Side-chain variants of a minibinder against the ferric uptake regulation protein

The target is the ferric uptake regulation protein of Campylobacteraceae, or possibly one domain of it. The site combines a largely hydrophobic helical surface with neighboring loops and a strand. All structures and outcomes described here come from computation, and none has been measured.

Target sequence: MVNDRVFTKFLNMIFPDSKDFPTRSAIIKILFYNKHLSTKMIKEIYEKQEKNSVNISTIYQTINLLEEKNLIKSINLKNVIYYELENGLRHDHLVCIKCGKIVEFIDNSFSSLEQNLGKIYEFNIEGRILILQGVCKKCQLS

Starting binder, 66 residues: SMHLIIIFEWRGRAYLANVDLRSGRPEPDNDAVVYDEDNNSLPILLGQLEDAFPGMTNLRVFKYRQ

In silico complex, binder last:
């Protein structure tokens, strides 16, 4: 993928010491190219790619550093936490309660509703977490 | 300080803009630098970004504290 040079520049901007921490950098790269990953999935991808083991504690330490920089989001589904590196474009989630399929969507109607609720209840709204749970078409047919 | 990183595609190539947000909210007069894949840089204002790269796509946006 031609974007590895852009990833390297991104990484050096968020962590200027990144060349001193190759395992952490590889974990961040996995999160950069993949969405909705649990720590188990991150470990599996890392070990397949690198042909080497990684401690789960290193993955959690990396996630904590990304949280400190406000660079990581999480969603809790059926007691499993899934992580996603992107934090700039507002999107919401549809989740299939049968198979766990996740669909990202943007619908500006929700932003309008949230603004109106802020006026009604006198809140300065700074964000939302919206998860719509249902059954995907594949699971409806089974 | 707060920064905005915008990663995007334009004419089949990937770019990264780093924006100095000063007060933490994006404004058209925020200073930015756009980097291409070969580390060439273009200083611009945030408000000029879309005009400089018309039809930019596949945006990924990160707001972070340096």
């Amino acid at each position: 993928m031609v974007n590895d040079r852009v990833f390297t520049k991104f990484l050096n901007m968020i962590f200027p010491d990144s060349k001193d921490f190759p395992t952490r950098s590889a974990i961040i790269k996995i999160l950069f190219y993949n969405k909705h990953l649990s720590t188990k999935m991150i470990k599996e991808i890392y070990e397949k790619q690198e042909k080497n083991s990684v401690n789960i504690s290193t993955i959690y330490q990396t996630i904590n550093l990304l949280e400190e920089k406000n660079l990581i989001k999480s969603i809790n589904l059926k007691n499993v936490i899934y992580y996603e590196l992107e934090n700039g474009l507002r999107h919401d989630h549809l989740v299939c309660i049968k198979c766990g399929k996740i669909v990202e969507f943007i619908d500006n109607s929700f932003s309008s509703l949230e603004q109106n609720l802020g006026k009604i209840y006198e809140f300065n709204i700074e964000g939302r977490i919206l998860i719509l749970q249902g059954v995907c078409k594949k699971c409806q047919l089974s | 300080s707060m920064h905005l990183i915008i990663i995007f595609e334009w004419r089949g190539r990937a770019y990264l803009a780093n924006v100095d947000l000063r007060s933490g909210r994006p404004e058209p007069d925020n200073d930015a630098v756009v980097y291409d894949e070969d580390n060439n840089s273009l200083p611009i204002l945030l408000g000029q970004l879309e005009d400089a790269f018309p039809g930019m796509t596949n945006l990924r946006v990160f707001k972070y504290r340096q």

Initially, binder strand residues I5, I7, L16, N18 and Y35 cover the target helix bearing V6, K9, F10 and M13. The binder's fifth strand runs past target F32, L71 and L85 to L89, while binder loop residues D38 and N39 meet target R5 and K9. Each variant carries a binder mutation and is compared with the template, the best design up to that point.

A14I, in the second strand, lowers predicted affinity. The alanine grazes target N3 and V6, whereas isoleucine rests against R5. Nearby packing shifts, with binder I5, I7 and L16 losing target F10, F32 and V6, respectively. The branched, nonpolar side chain may disturb how the sheet sits on the helix.

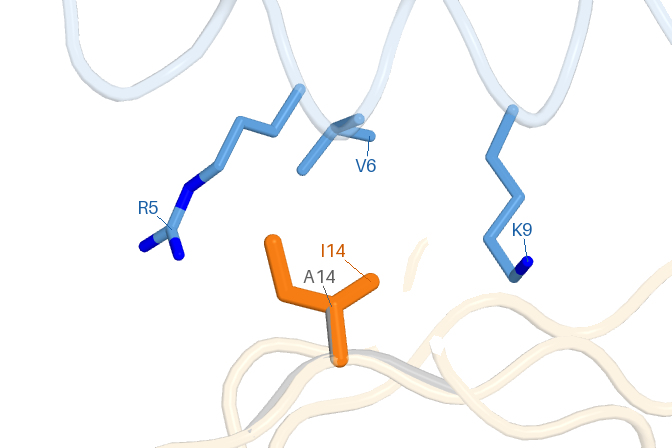
A14I with target R5, V6 and K9, the old binder overlaid on the new pose (old side chain gray, new orange, target residues blue). Each close-up shows one of several predicted models, with close polar atoms joined by dashes; the discussion ignores those that don't recur across predictions.

E9Y, in the first strand, is predicted to bind worse. The glutamate has no lasting target contact, and tyrosine only brushes target N3 and V6. Binder I7, L16 and Y35 each lose some packing on the helix, which the ring apparently does little to offset.

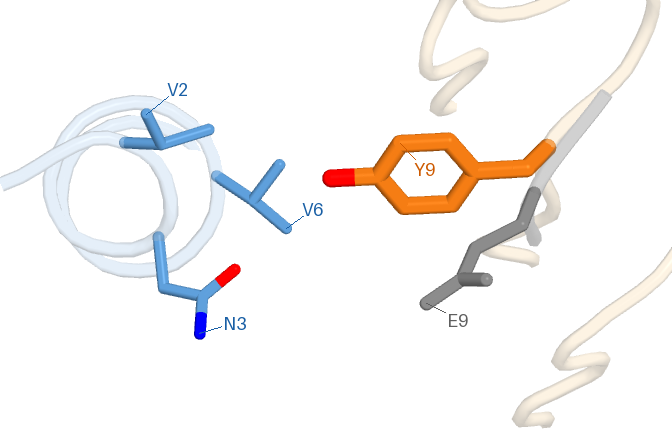
E9Y with target V2, N3 and V6.

K63H, in the fifth strand, leaves predicted affinity about the same. Both side chains merely skim target K69, N70 and L71, suggesting that neither contributes much. The backbone hydrogen bond from binder R65 to target K69 disappears without evident cost, and the template keeps lysine.

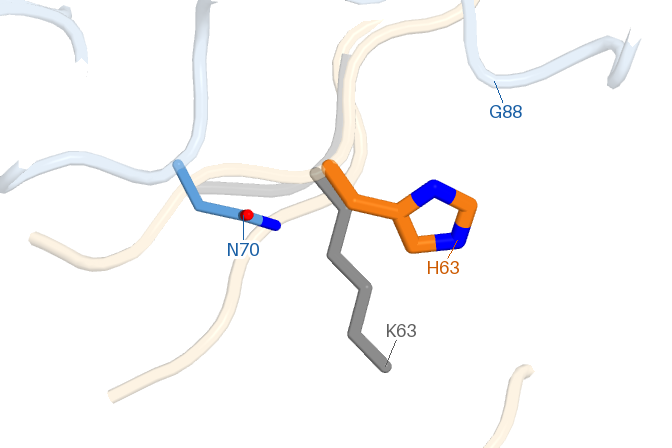
K63H with target N70 and G88.

The loop mutation N39W comes out behind in the prediction. Asparagine hydrogen-bonds to target K9, but tryptophan finds no steady partner, and binder Y35 also loses its packing on K9. The indole offers no oxygen to accept a bond from lysine, which may explain the decline.

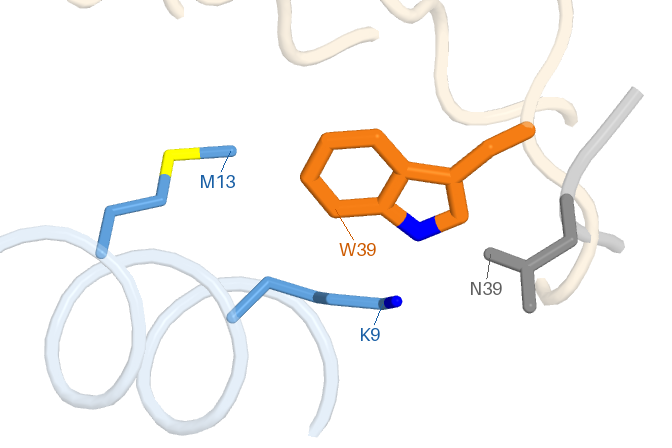
N39W with target K9 and M13, the old binder overlaid on the new pose.

With R60M, in the fifth strand, predicted affinity rises. Arginine forms a salt bridge with target E86 and a hydrogen bond to the F32 backbone. Methionine gives these up, stays against F32 and reaches target V2, while binder L59 settles against target M1 and V2. Nonpolar packing toward the target's N terminus seems to outweigh the lost charge pair. This variant becomes the template.

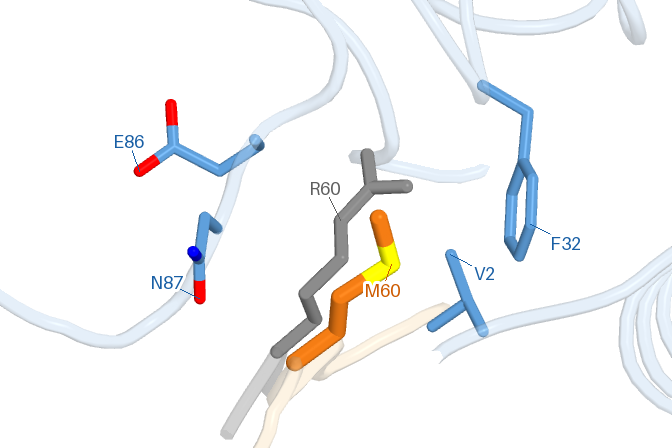
R60M with target V2, F32, E86 and N87.

N39D makes no appreciable difference to predicted binding and is not carried forward. The hydrogen bond to target K9 becomes a salt bridge. Aspartate matches asparagine in reach, and the benefit of its charge may be offset by the cost of shedding water.

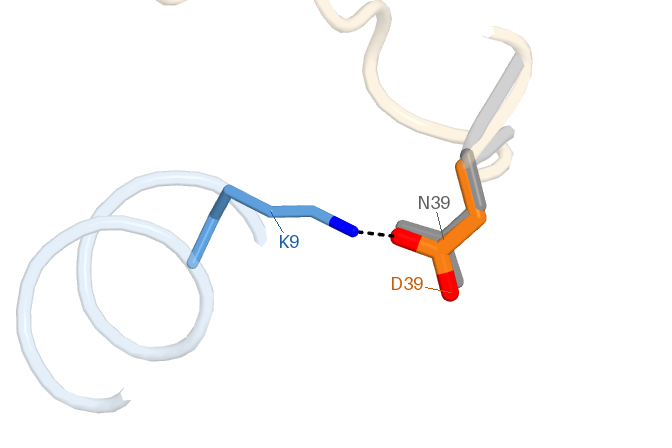
N39D with target K9.

I7V, in the first strand, is predicted to destabilize the complex greatly. Isoleucine touches target V6 and F32, while valine, one carbon shorter, reaches only V6. Binder F62 picks up target F32 but loses L71 and E86, suggesting that a small gap unsettles the neighboring packing.

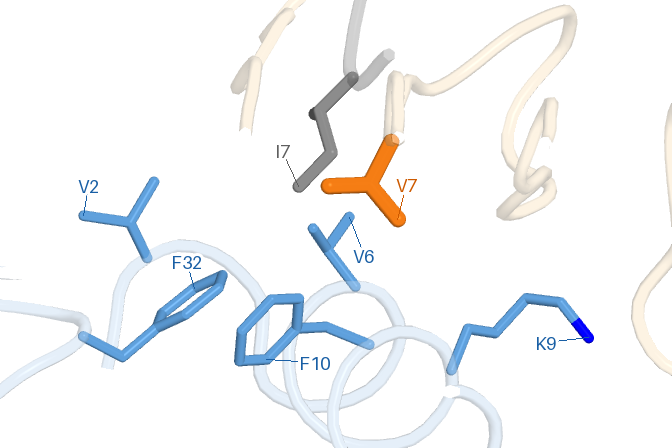
I7V with target V2, V6, K9, F10 and F32.

I5W, on the same strand, is far less likely to bind, by the model. Isoleucine lies against target F10 and M13, whereas the tryptophan variant cannot be placed reliably on the target. The large ring is probably too bulky for the space between sheet and helix.

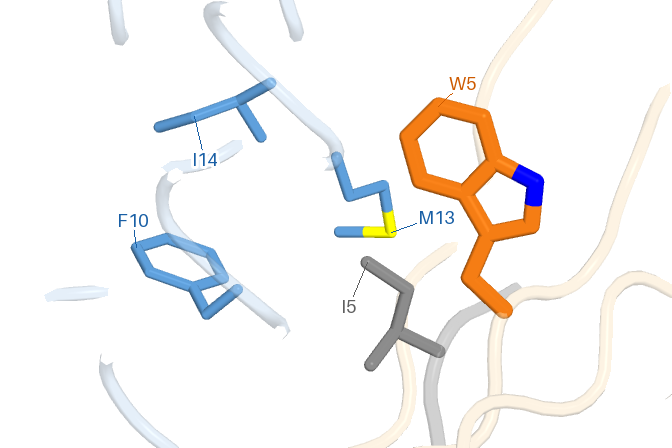
I5W with target F10, M13 and I14.

With N39S, predicted affinity falls steeply. The model finds no dependable arrangement of the complex, so new contacts cannot be assigned. Serine may be too short to reproduce the asparagine's bond to target K9, although that alone hardly explains so large an effect.

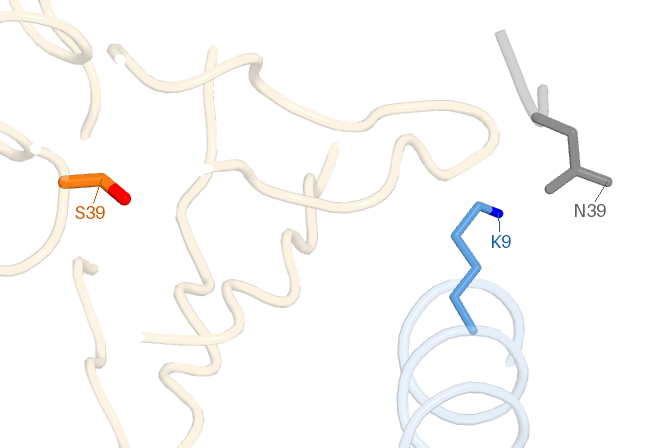
N39S overlaid on the template's pose, with target K9.

N39F is predicted to bind much worse. Phenylalanine cannot hydrogen-bond to target K9, and the binder's placement is again uncertain. Together, the variants at this position suggest a need for an amide or carboxylate that reaches the lysine.

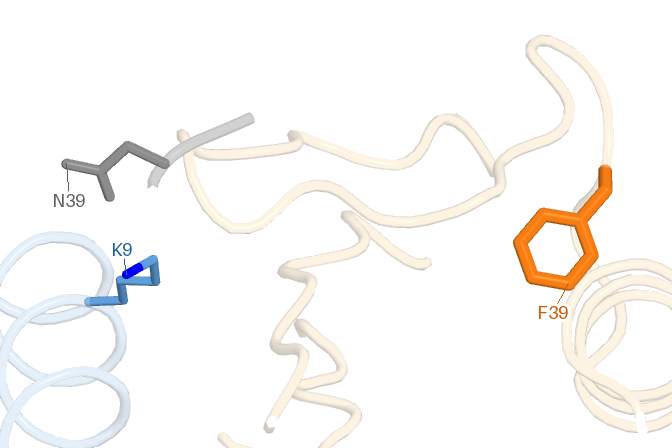
N39F overlaid on the template's pose, with target K9.

I7K comes out far behind in the prediction, with no well-defined binding mode. Lysine would bring a charge to where isoleucine meets the nonpolar target residues V6 and F32. Read alongside I7V, this implies that both size and hydrophobicity matter here.

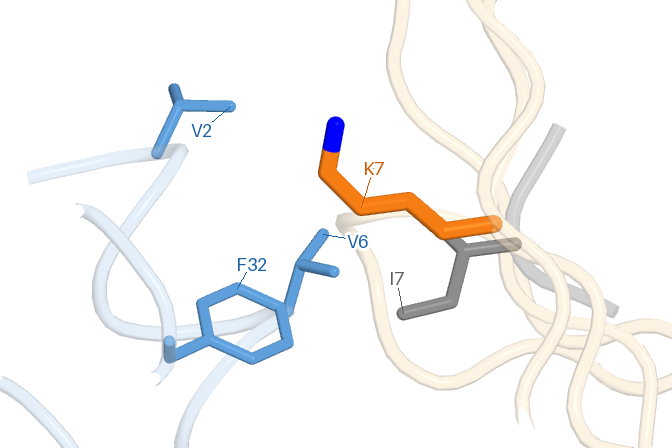
I7K with target V2, V6 and F32.

F62R, in the fifth strand, sharply lowers predicted affinity. Phenylalanine sits among target F10, L71, L85, E86 and N87. Arginine keeps L71 and E86 and hydrogen-bonds to the target N70 backbone, but loses the rest. A polar bond appears to be a poor exchange for covering F10 and L85.

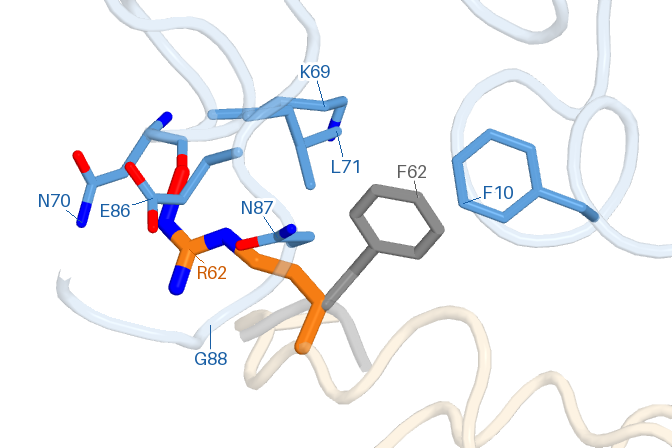
F62R with target F10, K69, N70, L71, E86, N87 and G88.

A14D is predicted to stabilize the complex. Where alanine makes only glancing contact, aspartate packs against target N3 and hydrogen-bonds to its backbone. Binder I7 and L16 gain target V2 and V6, respectively, although the bonds from binder E37 to target N3 and binder K63 to target N70 lapse. Exposed backbone near the start of the helix plausibly suits a polar partner, which isoleucine could not provide. The template is now A14D/R60M.

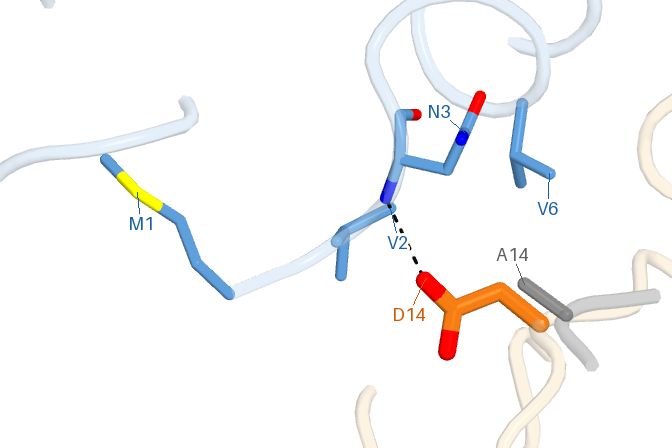
A14D with target M1, V2, N3 and V6.

D14Q raises predicted affinity further. Glutamine retains the contacts with target N3, adds hydrogen bonds to the N3 side chain and M1 backbone, and lies against V2. The bonds made by binder E37 and K63 also return. Greater reach and an amide that both donates and accepts probably fit this terminal segment better. The template becomes A14Q/R60M.

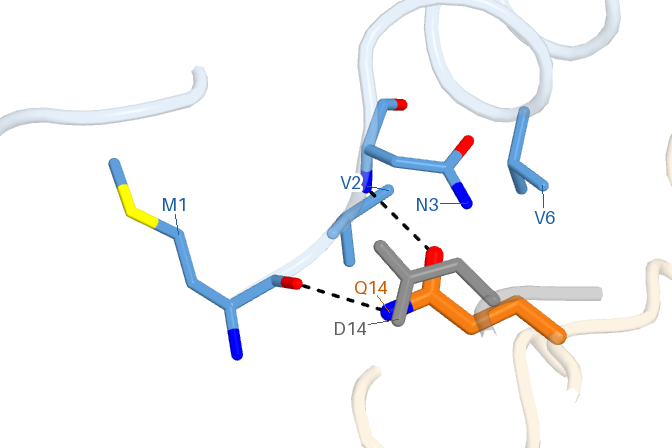
D14Q with target M1, V2, N3 and V6.

F62L is less likely to bind, by the model. Leucine preserves the ring's contacts with target F10, F32 and L85 but not those with L71 and E86, and binder V61 loses its backbone bond to target N87. The smaller side chain seems to underfill the pocket.

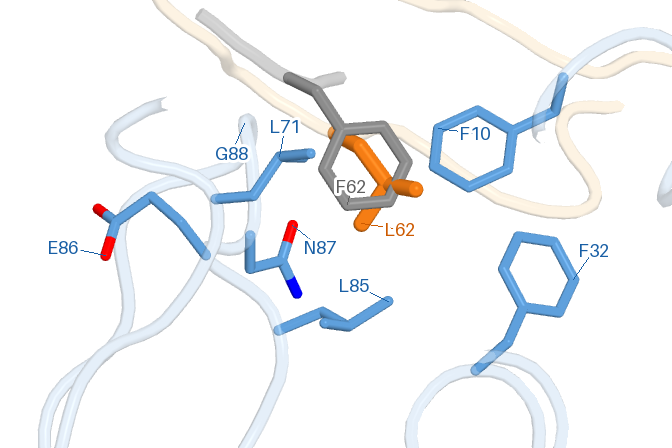
F62L with target F10, F32, L71 and L85 to G88.

For F62W, the model predicts far worse binding. Tryptophan keeps all of the phenylalanine's partners and adds target N87, but binder K63 and R65 lose hydrogen bonds to target N70 and E68. The larger ring may displace the end of the strand, though the contacts only partly account for the size of the drop.

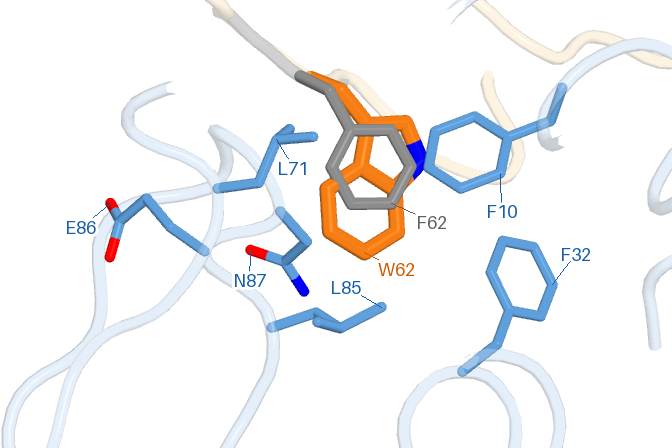
F62W with target F10, F32, L71 and L85 to N87.

The loop mutation N30D comes out about level with the template in the prediction. Neither side chain holds a contact with the target, so the added charge presumably has little to act on. The template keeps asparagine.

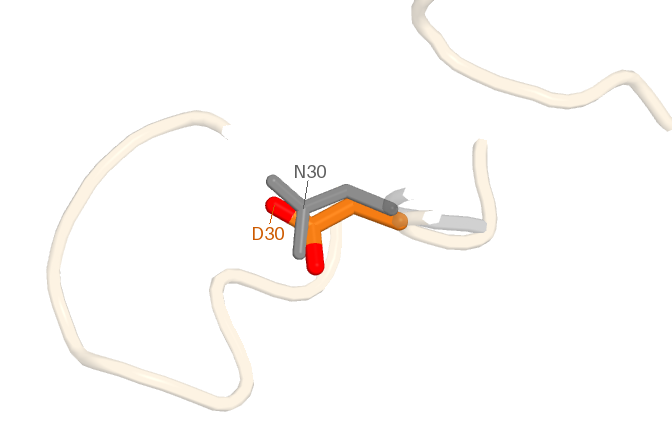
N30D, with no target residue close enough to draw.

The best design overall is A14Q/R60M. It is predicted to bind far better than the starting binder, and its interface is modelled with confidence.

Final sequence: SMHLIIIFEWRGRQYLANVDLRSGRPEPDNDAVVYDEDNNSLPILLGQLEDAFPGMTNLMVFKYRQ

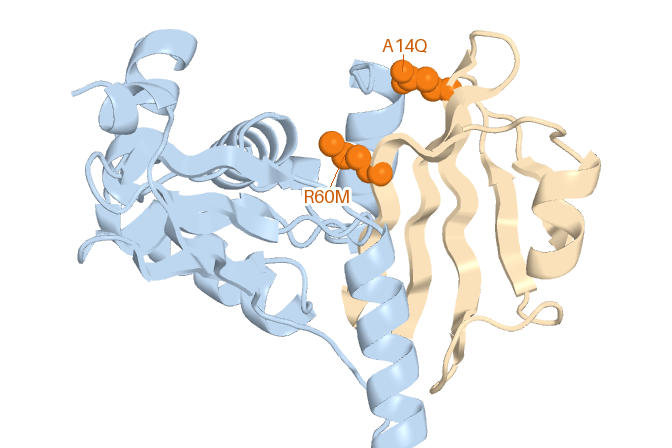
The final complex, with the target pale blue, the binder pale orange and the changed side chains Q14 and M60 as orange spheres.

The predictions favor a closely fitted hydrophobic center. Binder I5 lies on target F10 and M13, binder I7 spans target V2, V6 and F32, and binder F62 fills the space among target F10, F32, L71 and L85. Isoleucine is preferred at positions 5 and 7 and phenylalanine at 62, with methionine favored over arginine at 60. Binder L16, Y35 and Y64 extend the packing, D38 pairs with target R5, and backbone hydrogen bonds anchor the fifth strand, although no variant tests these features directly.

At the edges, the model favors polar groups of suitable reach. Glutamine does best at binder position 14, facing target M1 to N3. Asparagine or aspartate is preferred at binder position 39, near target K9, even though that contact is not among those of the final complex. The changes predicted to be worth avoiding are tryptophan at 5 or 62, smaller or positively charged side chains at 7 or 62, isoleucine at 14, tyrosine at 9, and serine or an aromatic ring at 39.